Biochemist: Which surface of the target, a DUF739 family protein, does this antibody Fv cover? Here are the sequences.

Target: MAFNYSKLRGRIIEKYGSQTDFAKAFGCSDRTLSLKMTGKRPWKQIEILKAIKLLDLSEDDIQDYFFALEVQNI

Starting design: VH: EVQLVQSGAEVKKPGASVKVSCKASGYTNLALDMHWVRQAPGQGLEWIGGILPVRGETVYRRKFQGRVTMTADTSTSTVYMELSSLRSEDTAVYYCARVNIYGAFGVWGQGTLVTVSS VL: DVQVTQSPSSLSASVGDRVTITCRSSQSLYDEDEYSYFSWYLHKPGKAPQLLIYEVSNRASGVPDRFSGSGSGTDFTLTISSLQPEDFATYYCMQLTEDLTTFGQGTKVEIK

Backbone model:
């Protein structure tokens, strides 16, 4: 199941200015974050909880930011 | 407000299986894990495992691996825990609980007594 | 695997006493490659457990300010500053990690 992280990417830029700066706050390498943002490494529940705190998101935002389904190629 | 309502008490014989349900009523978030915790008489709380309802992904405590199955029905906001090959030491109150954004169990079901007797 | 050792297993106390309960975890909350959360619960017979403290030191909604949590790394403490009649119960700490959720063994607080 492929997830669309465009909304998450936009929020990262809004709050931190770059994925690199967010990765520092999140506590992972640039490589690890890149793998998560491209769907090559999953977002685990505990990591999602940390991310929503850092991004000033709410419980209601989790679905749209981490579990939005990718639109199939049209 | 979220409330978790569990299925009623069960009496089983050794070797049987039991399936306990936990229905979320009110506002619910299927992207937060639901966990199962039990307490046997005179014992402390024991974590069994958890499920992420939106994806059906599960993690089980090693002690229960192979005997427990957790499933979710997102259309009814209900999760299930099935424990097989029951033994007398499986007699316990079984709770479901939802994790919150602070990594804690803020909402608990009322508990389901499962009695395993010969 | 994460192990959480809670002490004491039981204690007797009077109304008005200060009560201290400790938990020690085999895994630090702050390990860079391991994320975890730490919380405290109250449990009375015939009732579901109740969240008292989340994220080490934050009181849950409706929890009186006589309850406080502290700690860091691997050592955590729940303190009841002045024990009330409704506080006689069993208390549990819990650590939630990626792979495992672990409760302490519990501390039964009994009336003396």
């Amino acid at each position: 199941m492929a997830f669309n992280y465009s909304k998450l990417r936009g929020r990262i830029i809004e709050k931190y200015g770059s994925q690199t700066d967010f990765a520092k706050a999140f506590g992972c390498s640039d490589r690890t974050l890149s793998l998560k943002m491209t769907g090559k490494r999953p977002w685990k529940q505990i990591e999602i909880l940390k991310a929503i705190k850092l991004l000033d998101l709410s419980e209601d935002d989790i679905q749209d930011y981490f579990f939005a389904l990718e639109v199939q190629n049209i | 407000e979220v409330q978790l309502v569990q299925s009623g008490a069960e009496v089983k014989k050794p070797g049987a299986s039991v399936k306990v349900s936990c229905k979320a009523s009110g506002y619910t978030n299927l992207a937060l894990d639901m966990h199962w915790v039990r307490q046997a008489p005179g014992q402390g709380l024991e974590w069994i495992g958890g499920i992420l309802p939106v994806r059906g992904e599960t993690v089980y405590r090693r002690k229960f691996q192979g005997r427990v199955t957790m499933t979710a029905d997102t259309s009814t906001s209900t999760v299930y825990m099935e424990l097989s090959s029951l033994r007398s030491e499986d007699t316990a109150v079984y709770y479901c609980a939802r994790v919150n954004i602070y990594g804690a169990f803020g909402v608990w079901g009322q508990g389901t007594l499962v009695t395993v007797s010969s | 695997d994460v192990q959480v050792t809670q002490s004491p297993s039981s204690l007797s106390a009077s109304v008005g006493d200060r009560v201290t309960i400790t938990c020690r975890s085999s895994q630090s909350l702050y390990d860079e490659d391991e994320y975890s959360y730490f919380s405290w619960y109250l449990h009375k017979p015939g009732k579901a457990p109740q969240l008292l403290i989340y994220e080490v030191s934050n009181r849950a909604s409706g929890v009186p300010d006589r309850f406080s949590g502290s700690g860091s790394g691997t050592d955590f403490t729940l303190t009841i500053s002045s024990l009330q009649p409704e506080d006689f119960a069993t208390y549990y700490c819990m650590q939630l990690t990626e792979d495992l959720t672990t409760f302490g063994q519990g501390t039964k607080v009994e009336i003396k």

Structural biologist: A largely helical patch, with the hydrophobic Ile46, Leu49, Ile52 and Ile62 joined by Phe3 and Phe67 from loops. Among them lie Gln45, the acidic Glu59 and Asp60, and the basic Lys44, Lys50 and Lys53. All structures and outcomes here are computed predictions, not measurements.

Target residues carry no prefix, while H: and L: mark the antibody's heavy and light chains, numbered sequentially rather than by an antibody scheme. Each variant is built on and compared with the best design so far, the reference.

Biochemist: If L:Y37A were made, would binding suffer?

Structural biologist: Yes, it is predicted to suffer. In CDR-L1, L:Tyr37 rests against Ile46 and Leu49, whereas alanine makes no lasting contact. L:Tyr35 picks up Leu49, but apparently cannot replace the missing ring.

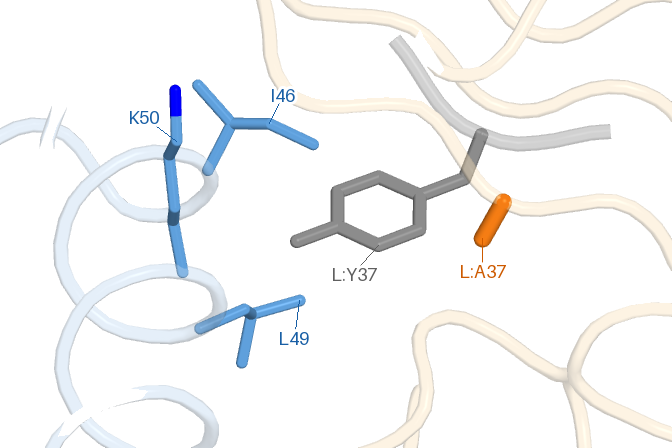
L:Y37A beside Ile46, Leu49 and Lys50, with the old side chain gray, the new one orange and target residues blue. Each close-up shows one of several predicted models, with close polar atoms joined by dashes; the text goes by what most predictions agree on, which may be fewer bonds.

Biochemist: Should L:Y35H be considered a downgrade from the reference?

Structural biologist: No, it is predicted to be a lateral move, so the reference stays. Histidine keeps this CDR-L1 tyrosine's contacts with Ile46 and Lys50 and adds Glu47, suggesting that either ring serves about equally.

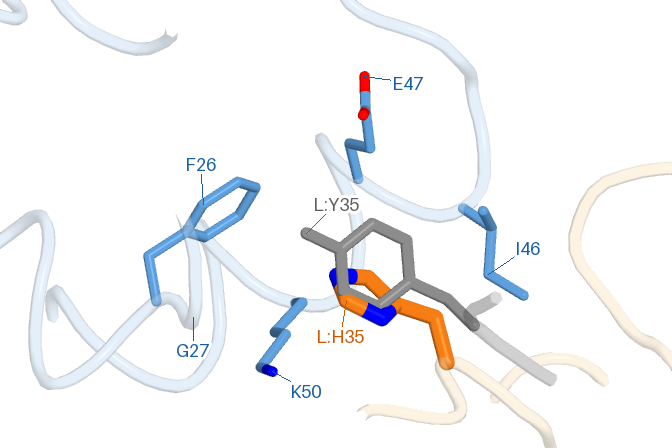
L:Y35H with Ile46, Glu47 and Lys50.

Biochemist: Is H:L32I favourable or unfavourable for binding?

Structural biologist: Strongly unfavourable, in the prediction. H:Leu32 in CDR-H1 nestles against Glu59 and Ile62, but with isoleucine the antibody cannot be placed reliably. The two are similarly hydrophobic, so branching nearer the backbone may be what disturbs the fit.

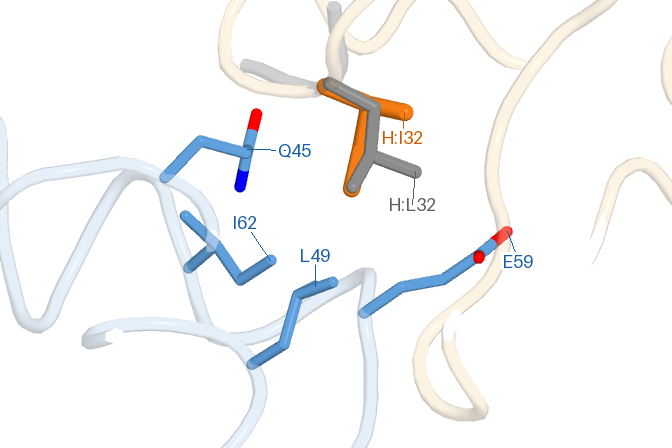
H:L32I with Gln45, Leu49, Glu59 and Ile62.

Biochemist: Does H:Y27K bind less well than the reference?

Structural biologist: No, it is predicted to bind better, and becomes the reference. H:Tyr27 in CDR-H1 touches Asp60 and hydrogen-bonds to it. Lysine forms a salt bridge instead, and its positive charge probably suits this acidic stretch better than a neutral hydroxyl.

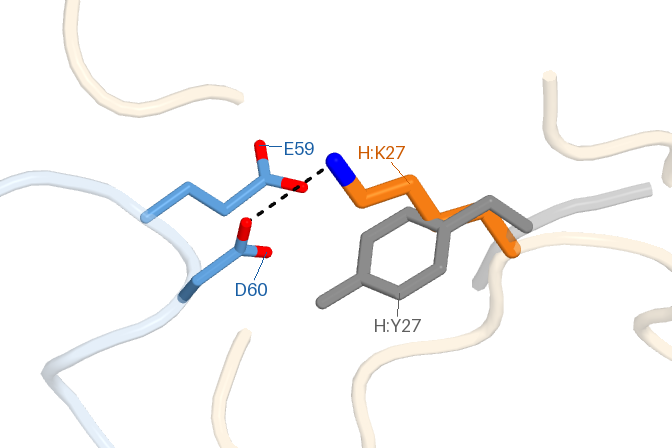
H:Y27K with Glu59 and Asp60.

Biochemist: What would H:D33W do to complex formation?

Structural biologist: It is predicted to leave it essentially unaffected, and is not kept. Tryptophan still lies against Gln45, but the CDR-H1 backbone loses its hydrogen bonds to that residue, both here and at H:Ala31. A new hydrogen bond from H:His35 to Gln45 and contact between H:Ala31 and Gln63 may compensate.

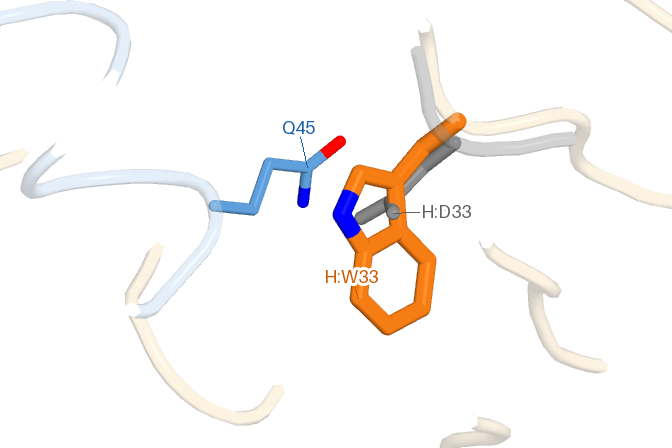
H:D33W with Gln45.

Biochemist: Would H:A31G be expected to raise or lower binding?

Structural biologist: Raise it, most likely, and it joins H:Y27K in the reference. Glycine keeps the backbone hydrogen bond to Gln45 while giving up alanine's contacts with Ile62 and Phe67. Those losses don't explain a gain; perhaps glycine's flexibility lets CDR-H1 settle more comfortably.

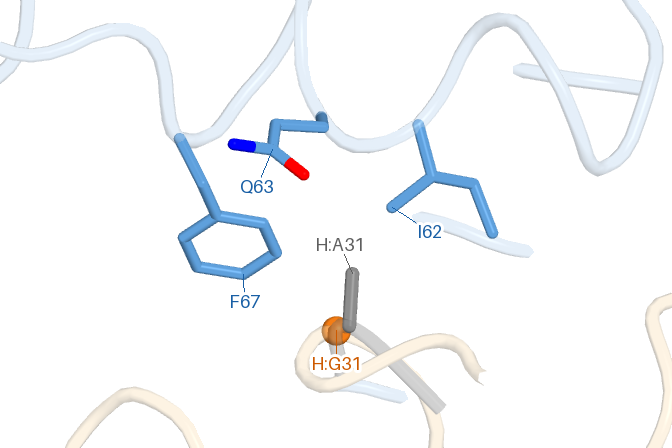
H:A31G with Ile62, Gln63 and Phe67.

Biochemist: If H:D33N were made, would binding suffer?

Structural biologist: No, it is expected to hold steady, and the reference stands. Asparagine meets Gln45 as aspartate does, backbone hydrogen bond included, although H:Val99 loses touch with Gln45. The negative charge seems dispensable here.

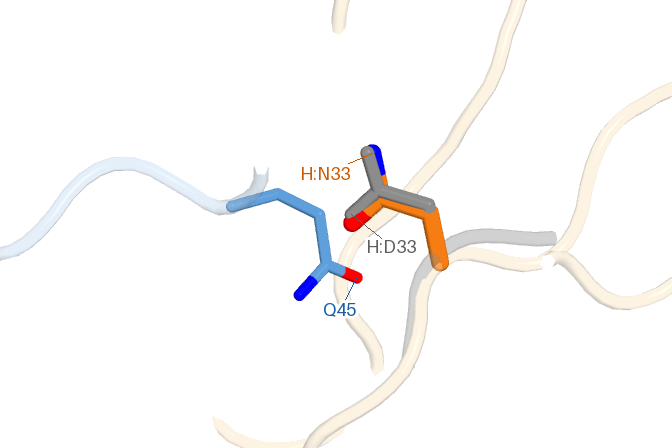
H:D33N with Gln45.

Biochemist: On the present reference, should L:Y37A count as a downgrade?

Structural biologist: Yes, a predicted downgrade again. This position loses Ile46 and Leu49 as before. L:Leu96 gains contact with Ile46, but L:Glu98 now sits near the like-charged Glu47. The heavy-chain improvements don't appear to make the tyrosine expendable.

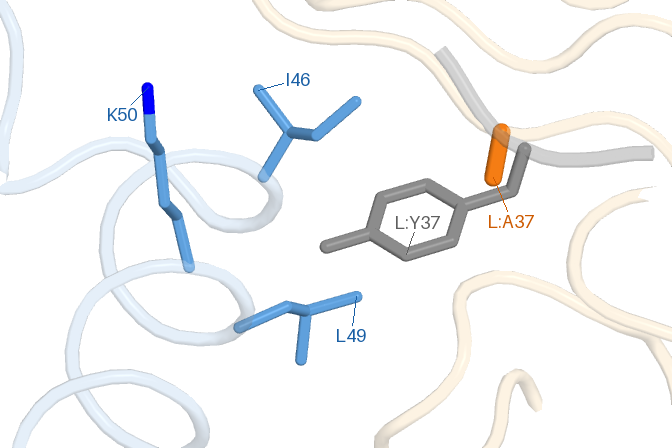
L:Y37A with Ile46, Leu49 and Lys50.

Biochemist: Is H:R98S/L:Y35F/L:S36A/L:T97V favourable or unfavourable?

Structural biologist: It is predicted to be very unfavourable, with no trustworthy arrangement of the complex. In the reference, the three light-chain residues only graze Ile46, while H:Arg98 in CDR-H3 forms a salt bridge with Glu59. Serine cannot supply that charge, a plausible cause, but the mutations' effects aren't separated.

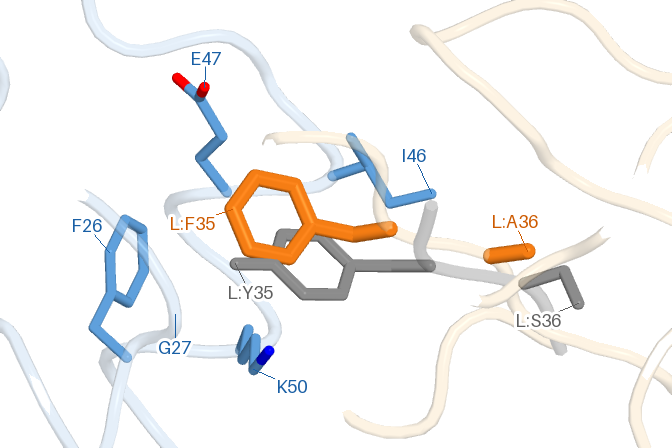
L:Y35F/L:S36A with Ile46, Glu47 and Lys50.

Biochemist: Does H:R55W bind less well than the reference?

Structural biologist: Yes, far less well, as modelled. H:Arg55 in CDR-H2 lies against Phe3 and hydrogen-bonds to the backbone of Trp43. Tryptophan contacts both Phe3 and Phe67 but drops that bond. Aromatic contact seems a poor substitute for a long, flexible side chain with a polar tip.

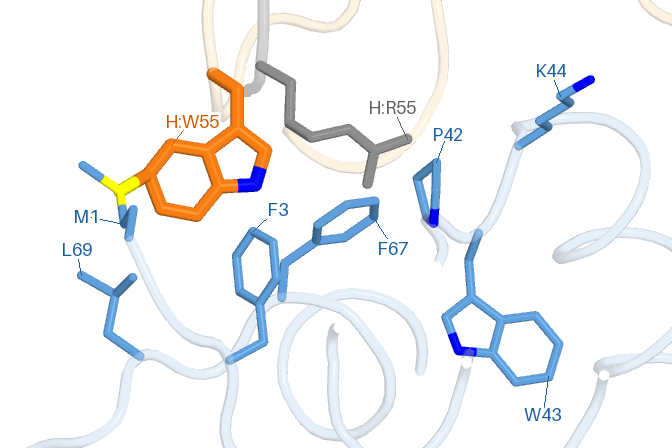
H:R55W with Phe3, Pro42, Trp43 and Phe67.

Biochemist: How would H:D33Y affect complex formation?

Structural biologist: Complex formation is predicted to be disfavoured. Tyrosine touches Gln45, but the backbone hydrogen bonds from this position and H:Gly31 disappear, as does H:Val99's contact with Gln45. Tryptophan loses the equivalent bonds without a penalty, perhaps because H:His35 steps in, though that variant also has alanine at H:31.

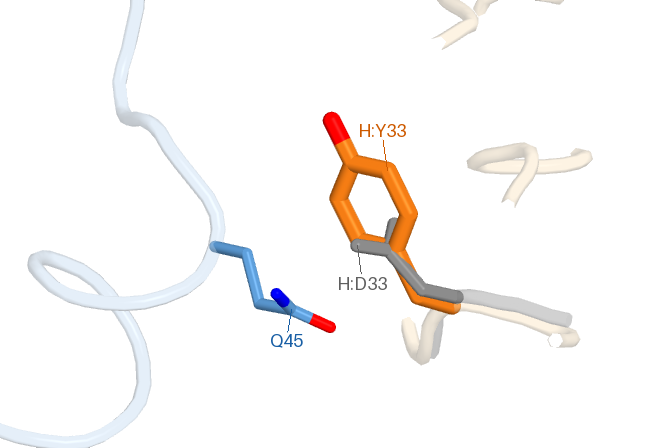
H:D33Y with Gln45.

Biochemist: Relative to the reference, would H:L32K raise or lower binding?

Structural biologist: It is expected to lower it sharply. No dependable binding geometry emerges with lysine. Although Glu59 is nearby, leucine also covers the nonpolar Ile62, where burying a charge could be costly. Together with the isoleucine result, this suggests a site particular about leucine's shape.

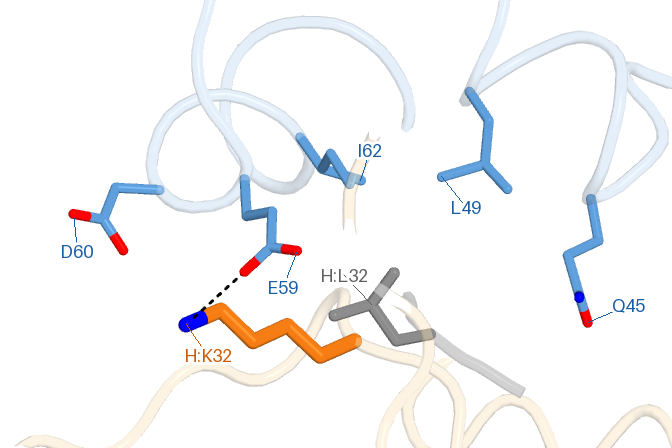
H:L32K with Leu49, Glu59, Asp60 and Ile62.

Biochemist: Would binding suffer with L:L96I?

Structural biologist: Yes, predicted binding suffers. In this reference, L:Leu96 in CDR-L3 only brushes Ile46, and isoleucine does the same, so the contacts don't explain the decline.

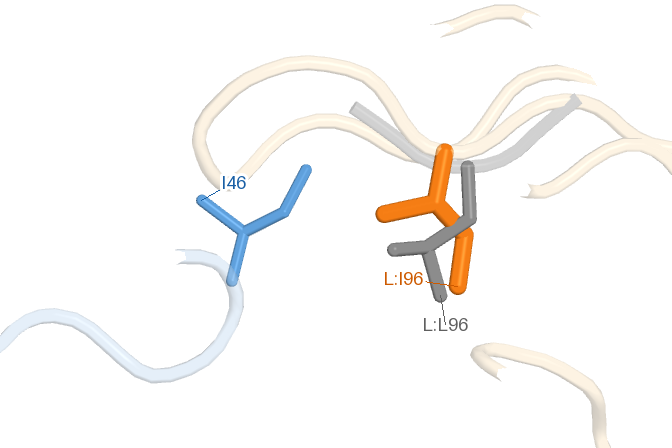
L:L96I with Ile46.

Biochemist: Should H:D33N/H:E57D/L:Y35D/L:V56I be considered a downgrade?

Structural biologist: No, a predicted upgrade, and all four mutations enter the reference. Where L:Tyr35 has been only skimming Ile46, aspartate contacts Ile46 and forms a salt bridge with Lys50. H:Asn33 preserves its position's interactions with Gln45, while H:57 in CDR-H2 and L:56 in CDR-L2 make no consistent contact before or after.

Elsewhere, H:Arg55 gains Phe67, H:Val99 loses Gln45, and L:Glu98 trades its Lys44 salt bridge for a hydrogen bond to the Ile46 backbone. With H:D33N neutral alone, the new charge pair is an attractive explanation, but no variant isolates it.

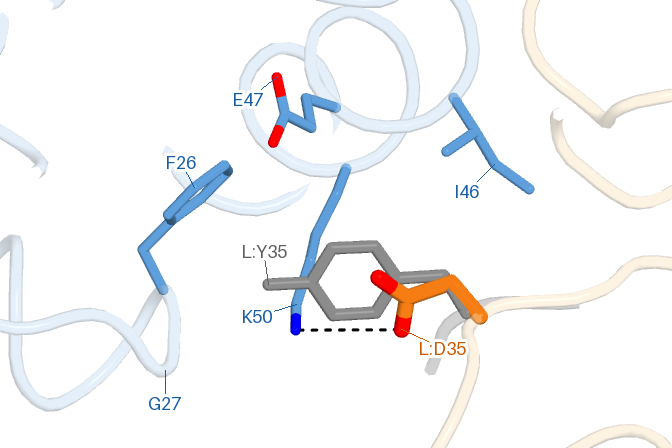
L:Y35D with Ile46, Glu47 and Lys50.

Biochemist: Is H:L52Y/H:R55G/H:I101V/H:G103L favourable or unfavourable?

Structural biologist: Highly unfavourable, by prediction, and the complex has no convincing structure. In the reference's CDR-H2, H:Leu52 meets Phe67, and H:Arg55 reaches Phe3, Phe67 and the Trp43 backbone. In CDR-H3, H:Ile101 sits against Ile52 and Glu59, and H:Gly103 just reaches Leu49. Trimming two contacting side chains while enlarging the other two residues may disrupt both loops, but no single mutation can be blamed.

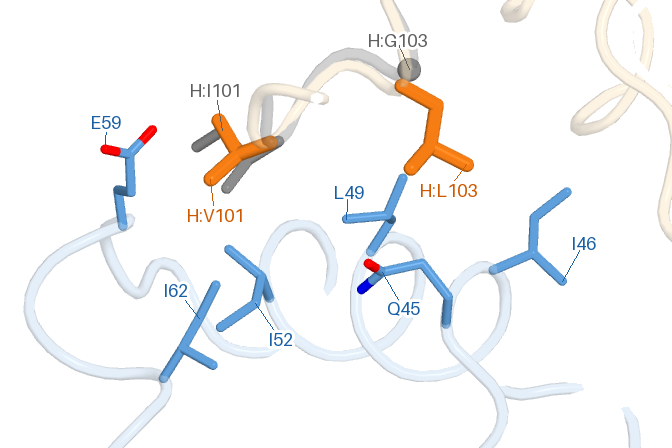
H:I101V/H:G103L laid onto the earlier design's pose, with Leu49, Ile52 and Glu59.

Biochemist: Does H:L52F bind less well than the reference?

Structural biologist: Yes, it is predicted to bind much less well. Phenylalanine keeps Phe67 and adds Ile48, but H:Arg55 loses Phe3, and L:Glu98 swaps its Ile46 backbone bond back for the Lys44 salt bridge. The larger ring may displace its neighbours, though these shifts hardly explain so large a drop.

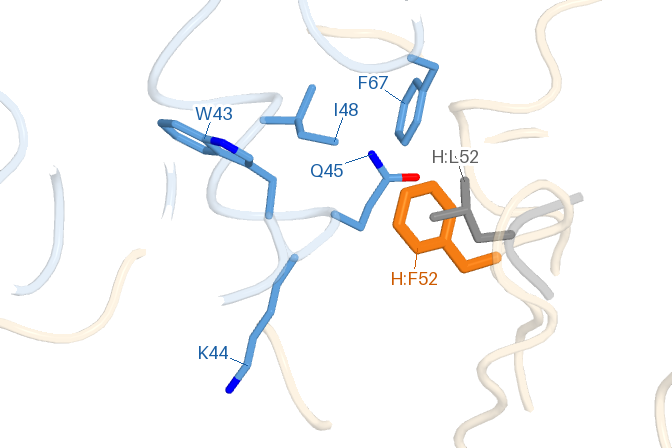
H:L52F with Trp43, Lys44, Ile48 and Phe67.

Biochemist: What would H:G103I/L:S36N/L:Y37H/L:E98D do to complex formation?

Structural biologist: It is predicted to be strongly disfavoured. H:Ile103 gains contact with Ile46 and Leu49, and H:Ile101 adds Ser58 and a backbone hydrogen bond to Glu59. But the light chain loosens: L:His37 loses Leu49 and scarcely reaches Ile46, while the shorter L:Asp98 loses the backbone bond and only grazes Lys44 and Ile46. L:Asn36 lacks serine's faint touch on Ile46, and L:Asp35 no longer rests there either. These losses probably outweigh the gains, though each mutation's share is unknown.

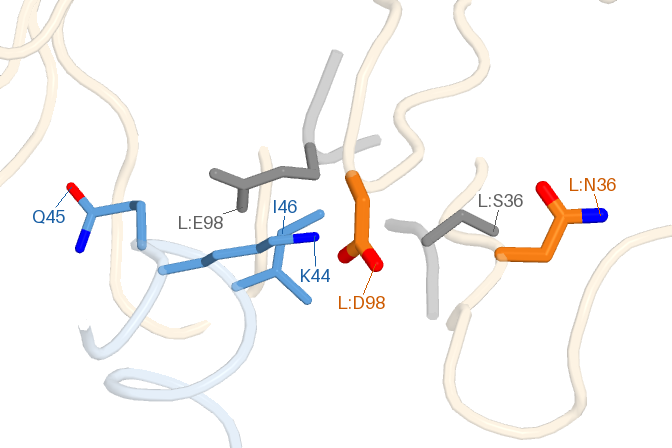
L:E98D/L:S36N with Lys44, Gln45 and Ile46.

Biochemist: Which design comes out best overall?

Structural biologist: The one carrying H:Y27K/H:A31G/H:D33N/H:E57D/L:Y35D/L:V56I. It is predicted to bind far better than the start, with a confidently modelled interface.

Final design: VH: EVQLVQSGAEVKKPGASVKVSCKASGKTNLGLNMHWVRQAPGQGLEWIGGILPVRGDTVYRRKFQGRVTMTADTSTSTVYMELSSLRSEDTAVYYCARVNIYGAFGVWGQGTLVTVSS VL: DVQVTQSPSSLSASVGDRVTITCRSSQSLYDEDEDSYFSWYLHKPGKAPQLLIYEISNRASGVPDRFSGSGSGTDFTLTISSLQPEDFATYYCMQLTEDLTTFGQGTKVEIK

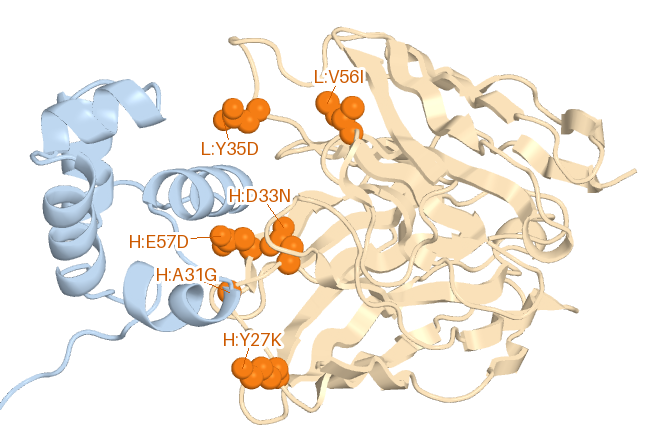
The whole final complex, with the target pale blue, the binder pale orange and side chains that differ from the start as orange spheres.

Biochemist: So what does this target want from a binder?

Structural biologist: The predictions favour complementary charges around closely fitted hydrophobic contacts. Positive H:Lys27 and H:Arg98 face Asp60 and Glu59, while negative L:Asp35 and L:Glu55 face Lys50 and Lys53. Of these, only H:Lys27 has its benefit shown by a single mutation.

They favour leucine at H:32 against Ile62 and at H:52 against Phe67, tyrosine at L:37 over Ile46 and Leu49, and arginine at H:55 to reach both Phe3 and the Trp43 backbone. Around Gln45, glycine at H:31 and asparagine or aspartate at H:33 preserve the backbone hydrogen bonds. The nonpolar H:Ile101 and the long, acidic L:Glu98 also look worth retaining, though they change only in combinations.

They argue against isoleucine or lysine at H:32, isoleucine at L:96, and removing the ring at L:37. Added aromatic bulk is at best neutral at H:33 and very costly at H:52 and H:55, even where it touches new target residues.